# Mutating a minibinder against a SEC-C domain-containing protein

The target was a SEC-C domain-containing protein from Prolixibacteraceae.

Target sequence: MLEYIRNEWENVKSSYEKLGDLESVKGGWESEGEIKIIDSERVLWKTFSVKIYIPFNYPKTLPSISETGNAIPKEEDWHVNHDGSCCVGPNTKIYRKLNHNITLKRWLDIVVLPYLFDQVHKLENGFYIGKEHSHGKNGLVNDYKEWWQLDSDNEVINKLELITKKIKYPRNSPCFCGSNNKYKRCHLFAKTFSNIPIEIFKDDLTMILSESATIRITNRFKAPRAQA

Starting binder sequence: MKKLEKLSAFGSPGYVRFLMEYYRDRYTRKEIIKILKKLKKRYSDNKEPVALLAELIAELENSDDSEEEIFKEFRKRLRRRRR

In silico complex, binder last:
């Protein structure tokens, strides 16, 4: 086990005392234990039994967590993936929340805990604190629209194609969103998020395209396919 | 182990404390306001929770105090009103 992973996990256990040691498993490391949802006035709201998986290529692949005590229904409406893991949000959103300081403790503190708090609230009230959002492709596309301030699915796909194919879009050209603003002043912000692995964008694009009709990229920015 | 307080009644100090812990160091003020506005819409048939959420949203929009201080003061106000 890499020394930095061991050090990060000791920091995790100092705050999450009921999580066990990391054990080697296929493709990564795994811990089993409990996470207590307890507030600053020492009121215990819920204890969840959990299993945390850390892939060998962390942080290029984010960790995952599964609730193992049958407290959370294993359904899409409860944000549980088909493999039983917790659906804690789109991966690019998680990288944005963690920003340039990706640690296992921060992932637990600012990604996992809000998800578990949401689950406590829904268990008690029958609905989530915030917006109930679409699952799968629709939820992913909507997150990109909000993040990139885009109006359509096609604009999201166009941006993802530029990123994943490493297409250099001219900085002074009209933006691919159709606003007629220069790209450099409209949607040129990929370097601000250089900590997001390109594989994440590729996986997201694949998911978005798998359930959509074929979408043609407009020639507004002179994509070179067949026209060169 | 202490038993959970009921979380179904927005307006209780316990529910506001739960929300404070939920948002603590995890959300910007803008994000908190957006979530509270959606929560308010969820209560649209319940006049008291709607009014209380509107008060909290207005304080978050207009106060320079930290989010923690705003929630703490709002919770104190609820205790004084509680029946």
């Amino acid at each position: 086990m890499l020394e930095y992973i061991r050090n990060e996990w000791e920091n995790v256990k100092s705050s999450y005392e009921k999580l066990g040691d990391l054990e080697s498993v296929k493709g990564g490391w795994e811990s089993e234990g409990e996470i207590k949802i307890i507030d600053s006035e020492r009121v215990l709201w819920k204890t969840f039994s959990v299993k945390i998986y850390i892939p060998f290529n962390y942080p290029k692949t984010l960790p995952s967590i599964s609730e193992t005590g049958n407290a959370i229904p294993k359904e899409e409406d409860w944000h549980v993936n088909h493999d039983g893991s917790c659906c804690v949000g789109p991966n690019t959103k998680i990288y944005r929340k963690l920003n340039h300081n990706i640690t296992l403790k921060r992932w637990l503190d600012i990604v996992v805990l809000p998800y578990l708090f949401d689950q406590v609230h829904k268990l008690e009230n029958g609905f989530y604190i915030g917006k109930e959002h679409s699952h799968g492709k629709n939820g992913l596309v909507n997150d990109y629209k909000e993040w990139w301030q885009l109006d359509s699915d096609n604009e999201v796909i166009n941006k993802l194609e530029l990123i994943t194919k490493k297409i250099k879009y001219p900085r002074n050209s009209p933006c691919f969103c159709g606003s007629n603003n220069k790209y450099k002043r409209c949607h040129l912000f990929a370097k601000t998020f250089s900590n997001i692995p390109i594989e994440i964008f590729k996986d997201d694009l694949t998911m978005i395209l798998s359930e959509s009709a074929t979408i043609r990229i407009t020639n507004r920015f002179k994509a070179p396919r067949a026209q060169a | 182990m202490k038993k959970l307080e009921k979380l179904s009644a927005f307006g209780s100090p316990g529910y506001v404390r739960f929300l404070m812990e939920y948002y603590r160091d995890r959300y910007t003020r803008k994000e908190i306001i957006k979530i509270l506005k959606k929560l308010k819409k969820r209560y649209s048939d319940n006049k008291e929770p709607v009014a209380l959420l509107a008060e909290l949203i207005a304080e978050l929009e207009n106060s320079d105090d930290s989010e923690e201080e705003i929630f703490k003061e709002f919770r104190k106000r609820l205790r004084r009103r509680r029946r």

All structures and binding outcomes here were computed, and none was measured.

## Leucine 7 to valine, glutamate 21 to threonine, lysine 76 to glutamate

With these three mutations in the binder, binding was predicted to be far poorer than for the starting design, which remained the current lead. Leu7, in the first helix, had packed against the target's Trp45 and Glu124. Glu21, in the second, had hydrogen-bonded to the target's Ser40, while Lys76 had no stable partner. The mutant could not be docked reliably, perhaps because the shorter side chains fell short of their partners.

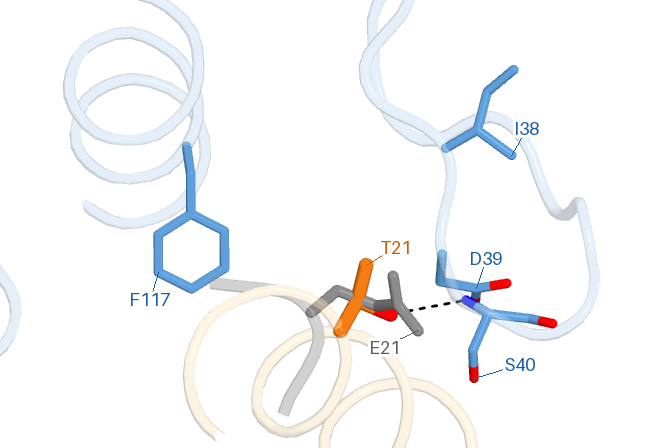
Glutamate 21 to threonine near the target's Asp39, Ser40 and Phe117, with the old side chain gray, the new one orange and target residues blue. Only one of the repeated predictions is pictured each time, with dashes for its possible hydrogen bonds; the text goes by what most predictions agree on, which may be fewer bonds.

## Leucine 7 to valine, lysine 38 to phenylalanine, tyrosine 43 to phenylalanine

The computed verdict on this mutant was strongly detrimental, and its placement was uncertain. In the third helix, Lys38 and Tyr43 had only grazed the target's Lys131 and Phe127, respectively. Suspicion fell on Leu7, since valine is shorter and less suited to a helix, but that mutation was never tested alone.

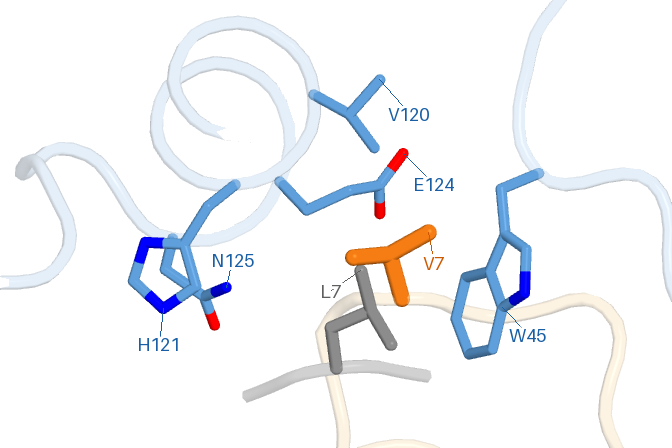
Leucine 7 to valine near the target's Trp45, Glu124 and Asn125.

## Methionine 1 to threonine, leucine 4 to isoleucine, glutamate 21 to aspartate

Relative to the current lead, these mutations made a much poorer predicted binder, with no dependable binding position. Met1 and Leu4 had rested on the target's Leu44 and Trp45, respectively. Aspartate kept the charge of Glu21 but shortened its reach toward the target's Ser40. Any of the three could have been responsible.

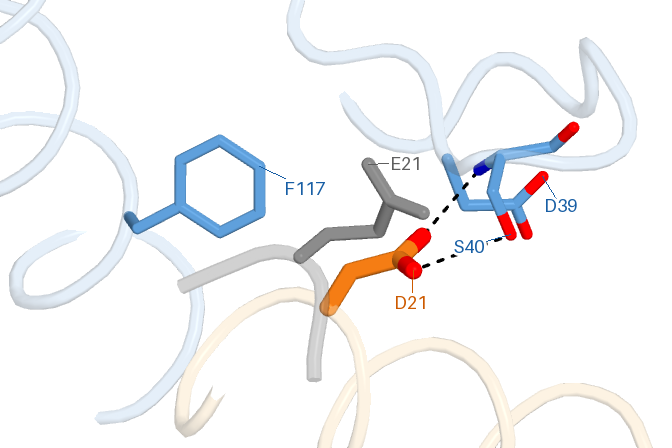
Glutamate 21 to aspartate near the target's Asp39, Ser40 and Phe117.

## Glutamate 67 to valine

Changing glutamate 67 to valine was expected to weaken binding greatly, and the complex became ill-defined. Glu67, in the fifth helix, had made no lasting contact with the target, so the contacts offered no explanation. Valine may have unsettled the helix itself.

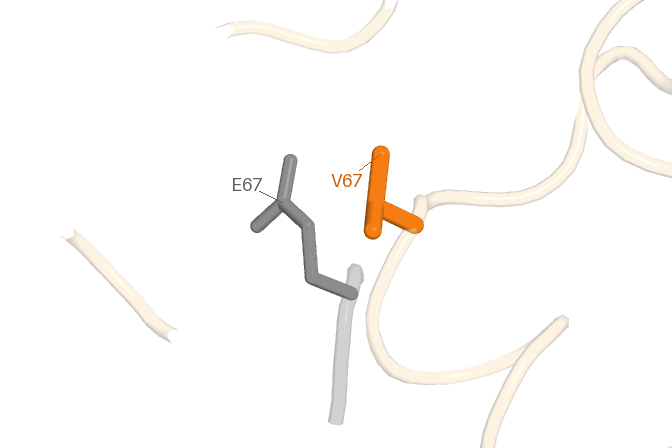
Glutamate 67 to valine, with no target residue close enough to draw.

## Lysine 2 to glutamate, phenylalanine 18 to methionine, arginine 42 to aspartate

This combination was judged highly detrimental to predicted binding and gave no trustworthy arrangement. Phe18, in the second helix, had sat among the target's Trp45, Phe117, Val120, His121 and Ile129, a largely hydrophobic patch that flexible methionine might fill less well. The mutant also reversed the charges of Lys2, at the fringe, and Arg42, which had lain against the target's Phe127, so the cause was not isolated.

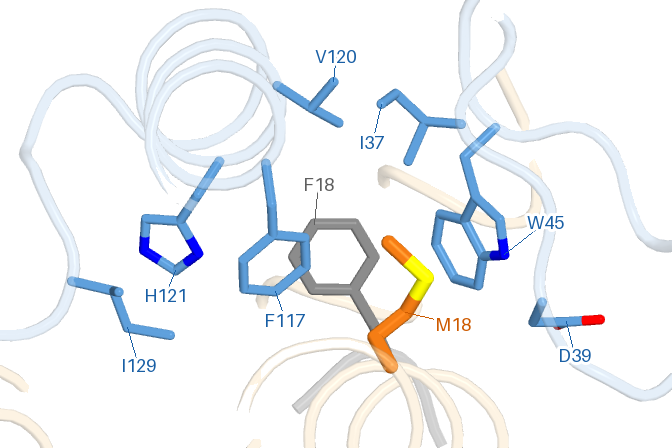
Phenylalanine 18 to methionine among the target's Trp45, Phe117, Val120, His121 and Ile129.

## Leucine 7 to arginine, phenylalanine 18 to arginine, aspartate 25 to asparagine

Against the current lead, this mutant was a far weaker binder in the model, and it sat differently on the target. Arg7 lost the contacts of leucine, and Asn25, in a loop, lost a faint touch on the target's Ile110. Arg18 retained only the target's Phe117 from the old patch and met its Asp39. The binder's Tyr15 and Tyr43 gained packing, while Glu5 and Glu21 lost some. Charged side chains probably suited the hydrophobic surface poorly.

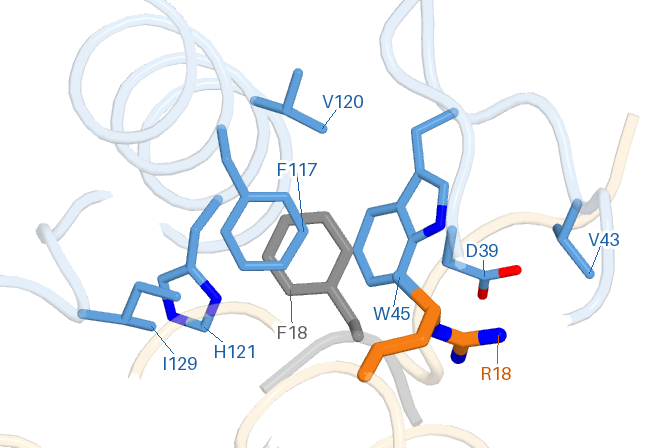
Phenylalanine 18 to arginine near the target's Asp39, Trp45 and Phe117.

## Tyrosine 22 to leucine

With tyrosine 22 changed to leucine, binding was predicted to be poorer. From the second helix, Tyr22 had packed against the target's Pro114, Phe117, Asp118 and Ile129 and hydrogen-bonded to Asp118. Leucine reached only Phe117, and the binder's Phe18 also lost touch with the target's Ile129. Hydrophobicity alone was evidently insufficient: the site seemed to favor a long ring with a polar tip.

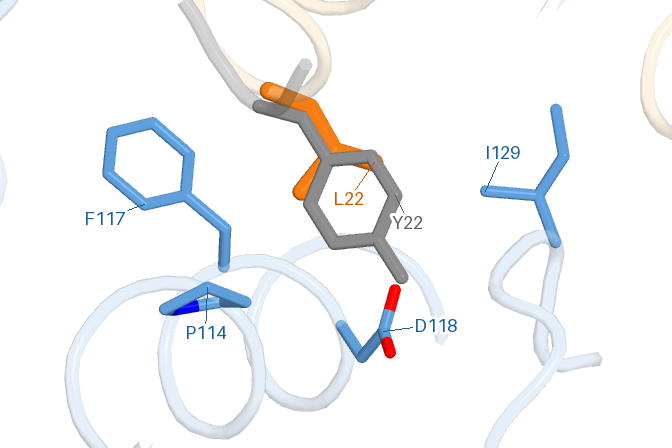
Tyrosine 22 to leucine near the target's Pro114, Phe117, Asp118 and Ile129.

## Arginine 26 to glycine

The computed effect of arginine 26 to glycine was severely detrimental, leaving no credible docking. From the loop after the second helix, Arg26 had hydrogen-bonded to the backbone of the target's Asp109 and lain along Ile110, Leu113 and Pro114. Glycine offered neither a long stalk for packing nor a hydrogen-bonding tip, and it may also have loosened the loop.

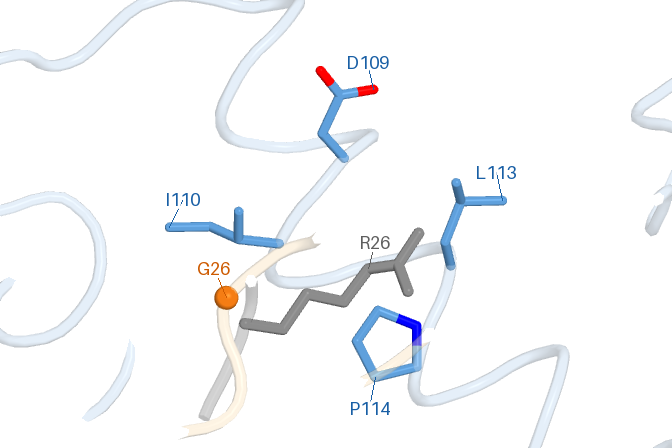
Arginine 26 to glycine, laid onto the earlier design's pose beside the target's Asp109, Ile110, Leu113 and Pro114.

## Methionine 1 to glutamine, tyrosine 15 to asparagine, isoleucine 35 to valine

These mutations made a much worse predicted binder than the current lead, with an unresolved position on the target. Met1 had contacted the target's Leu44, Tyr15 had packed against and hydrogen-bonded to its His121, and Ile35 had reached its Ile129 from the third helix. Each replacement was smaller or more polar, so several losses may have added up.

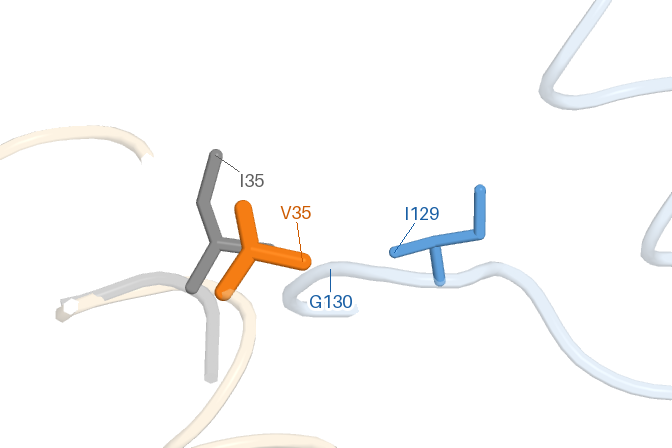
Isoleucine 35 to valine, laid onto the earlier design's pose beside the target's Ile129 and Gly130.

## Leucine 7 to valine, glutamate 21 to phenylalanine, tyrosine 43 to asparagine

Once these mutations were made, binding was expected to be far poorer, and no convincing complex emerged. Phenylalanine put a bulky ring where Glu21 had met the target's polar Asp39 and Ser40, while asparagine removed the ring beside its Phe127. Leu7 was shortened too, so their effects could not be separated.

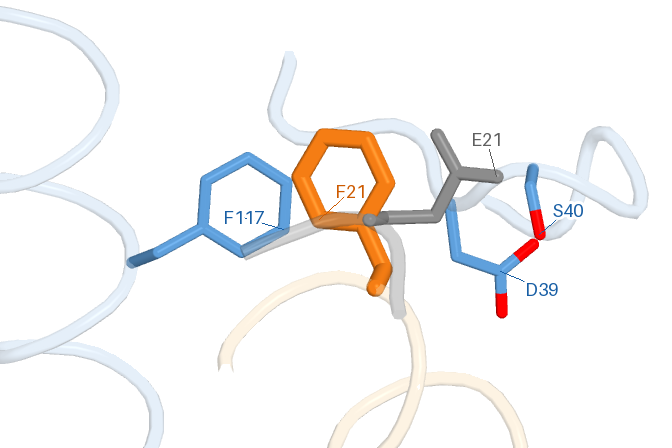
Glutamate 21 to phenylalanine near the target's Asp39, Ser40 and Phe117.

## Phenylalanine 18 to leucine, glutamate 21 to serine, tyrosine 22 to phenylalanine

The model's verdict was sharply unfavorable, and the mutant's orientation was doubtful. All three original residues had contacted the target's Phe117 from one face of the second helix. The mutations removed a ring at 18, length at 21 and the hydroxyl that had bonded to the target's Asp118, plausibly eroding the center of the interface.

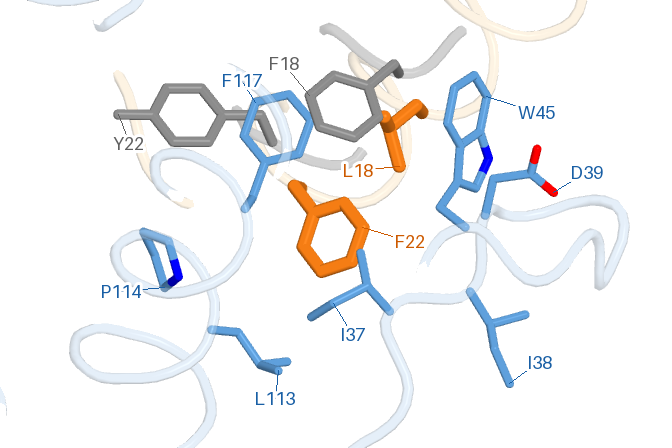
Phenylalanine 18 to leucine and tyrosine 22 to phenylalanine near the target's Trp45, Pro114 and Phe117.

## Glutamate 21 to lysine, tyrosine 22 to valine, lysine 38 to glutamate

Compared with the current lead, this was a far poorer predicted binder that could not be placed with confidence. Valine was probably too short to replace Tyr22 between the target's Pro114 and Ile129. The charge reversals, at Glu21 beside the target's Asp39 and at the peripheral Lys38, may also have contributed.

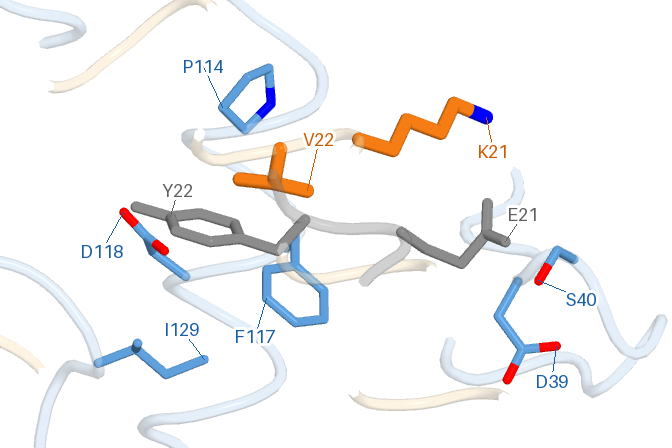
Tyrosine 22 to valine and glutamate 21 to lysine near the target's Asp39, Ser40, Phe117 and Asp118.

## Tyrosine 22 to phenylalanine, aspartate 25 to tryptophan, arginine 26 to isoleucine

With these mutations, modelled binding was much poorer and the binder shifted. Phe22 lacked the bond to the target's Asp118 and moved to its Ile37, Asp39 and Trp45, keeping Phe117. Ile26 touched the target's Pro114 and Phe117 but lost the bond to Asp109, and Trp25 found no regular partner. The binder's Tyr23 took up Asp118, but its Phe18 left His121 and Ile129. The lost hydrogen bonds may have held the original alignment.

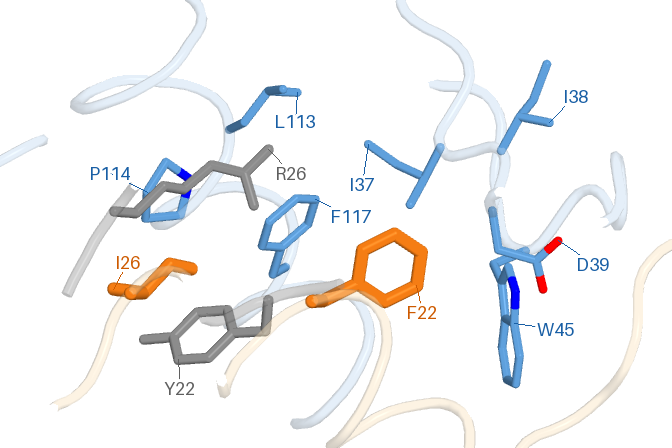
Tyrosine 22 to phenylalanine and arginine 26 to isoleucine near the target's Trp45, Pro114 and Phe117.

## Phenylalanine 18 to leucine

Alone, phenylalanine 18 to leucine was computed to be very detrimental, with no well-defined docking. Leucine was still hydrophobic but lacked the broad, flat face that had met the target's Trp45, Phe117 and His121. Together with the methionine and arginine mutants, this suggested a need for the aromatic ring.

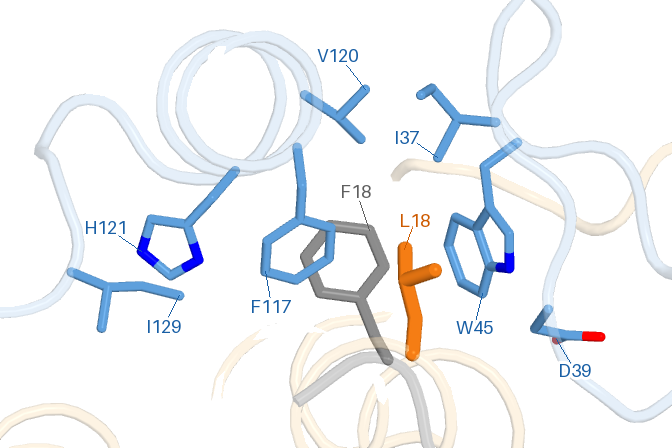
Phenylalanine 18 to leucine among the target's Trp45, Phe117, Val120, His121 and Ile129.

## Tyrosine 27 to isoleucine

Relative to the current lead, tyrosine 27 to isoleucine gave a far weaker predicted binder of uncertain placement. Tyr27 had only brushed the target's Pro114, too little to explain the result. It may instead have supported the loop carrying the binder's Arg26.

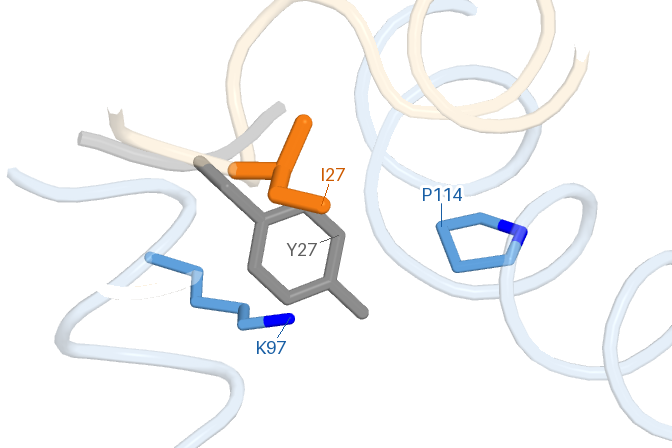
Tyrosine 27 to isoleucine, laid onto the earlier design's pose beside the target's Lys97 and Pro114.

## Alanine 9 to lysine, tyrosine 23 to phenylalanine, tyrosine 43 to phenylalanine

With these mutations, binding was predicted to be better, and the mutant became the current lead. Loop position 9 still had no stable partner, and position 23 still just skimmed the target's Ile129. Phe43, however, packed against the target's Asn125 and Phe127, where tyrosine had only grazed Phe127. Elsewhere, the binder's Phe10, Met20 and Arg75 gained packing on the target's Asn125, Ser40 and Glu41, respectively. Its Glu5 left Trp45, and its Glu21 lost the hydrogen bonds to Ser40.

Dropping the hydroxyl may have let ring 43 settle closer. Yet that mutation had also appeared in a much poorer mutant, with Val7 and Phe38, so it could not take sole credit.

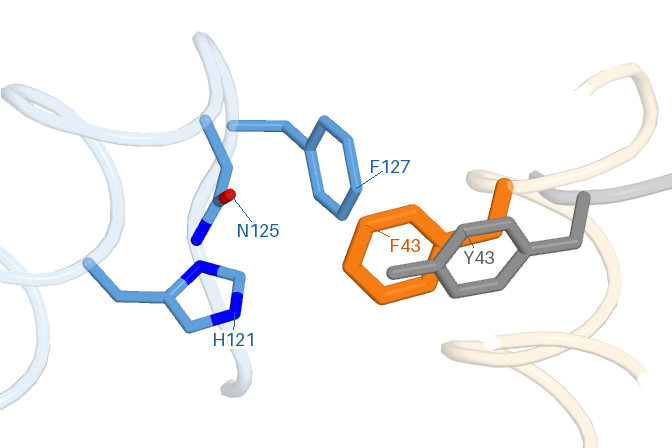
Tyrosine 43 to phenylalanine near the target's His121, Asn125 and Phe127.

## Methionine 20 to glutamine

Added to the new lead, methionine 20 to glutamine earned a beneficial computed verdict and was kept. Met20, in the second helix, had simply packed against the target's Ser40. Glutamine, of similar length, preserved that packing and added a hydrogen bond, so its amide probably suited this polar loop better. The binder's Arg17 gained a backbone hydrogen bond to Ser40, and its Arg42 bonded to the backbone of the target's Tyr128 and Ile129, although Phe10 left Asn125.

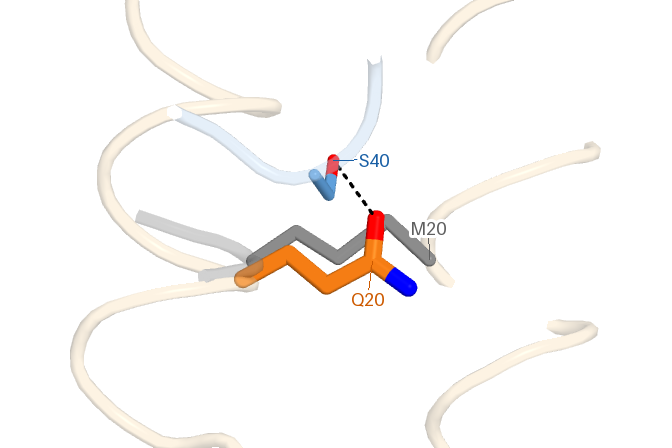
Methionine 20 to glutamine beside the target's Ser40.

## The final design and what the target favored

The best design carried alanine 9 to lysine, methionine 20 to glutamine, tyrosine 23 to phenylalanine and tyrosine 43 to phenylalanine. It was predicted to bind far better than the starting design, with a confidently modelled interface.

Final binder sequence: MKKLEKLSKFGSPGYVRFLQEYFRDRYTRKEIIKILKKLKKRFSDNKEPVALLAELIAELENSDDSEEEIFKEFRKRLRRRRR

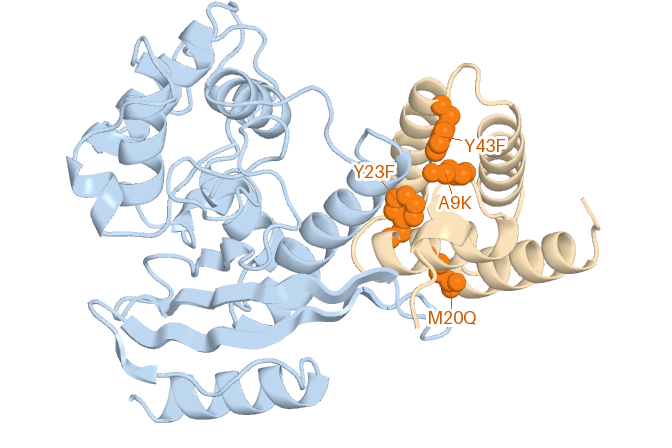
The final complex, with the target pale blue, the binder pale orange and side chains differing from the start as orange spheres.

The predictions favored an aromatic center on the binder's second helix: phenylalanine at 18 against the target's Trp45, Phe117 and Val120, and tyrosine at 22 to reach its Asp118. Around this, they favored long hydrogen-bonding side chains, with glutamine at 20 for the target's Ser40 and arginine at 26 for the backbone of Asp109.

Other features of the final model were not tested singly. The binder's Leu7 packed on Trp45 and its Tyr15 bonded to His121, while its Leu39, Arg42 and Phe43 gathered around Phe127. Its Arg17 formed a salt bridge with the target's Asp39, as Arg75 and Arg79 did with Glu41.

The predictions argued against replacing the rings at 18 and 22 with aliphatic side chains, or stripping the side chain from 26. They also favored keeping the binder's Tyr27 and Glu67, where single mutations were costly despite little or no contact with the target.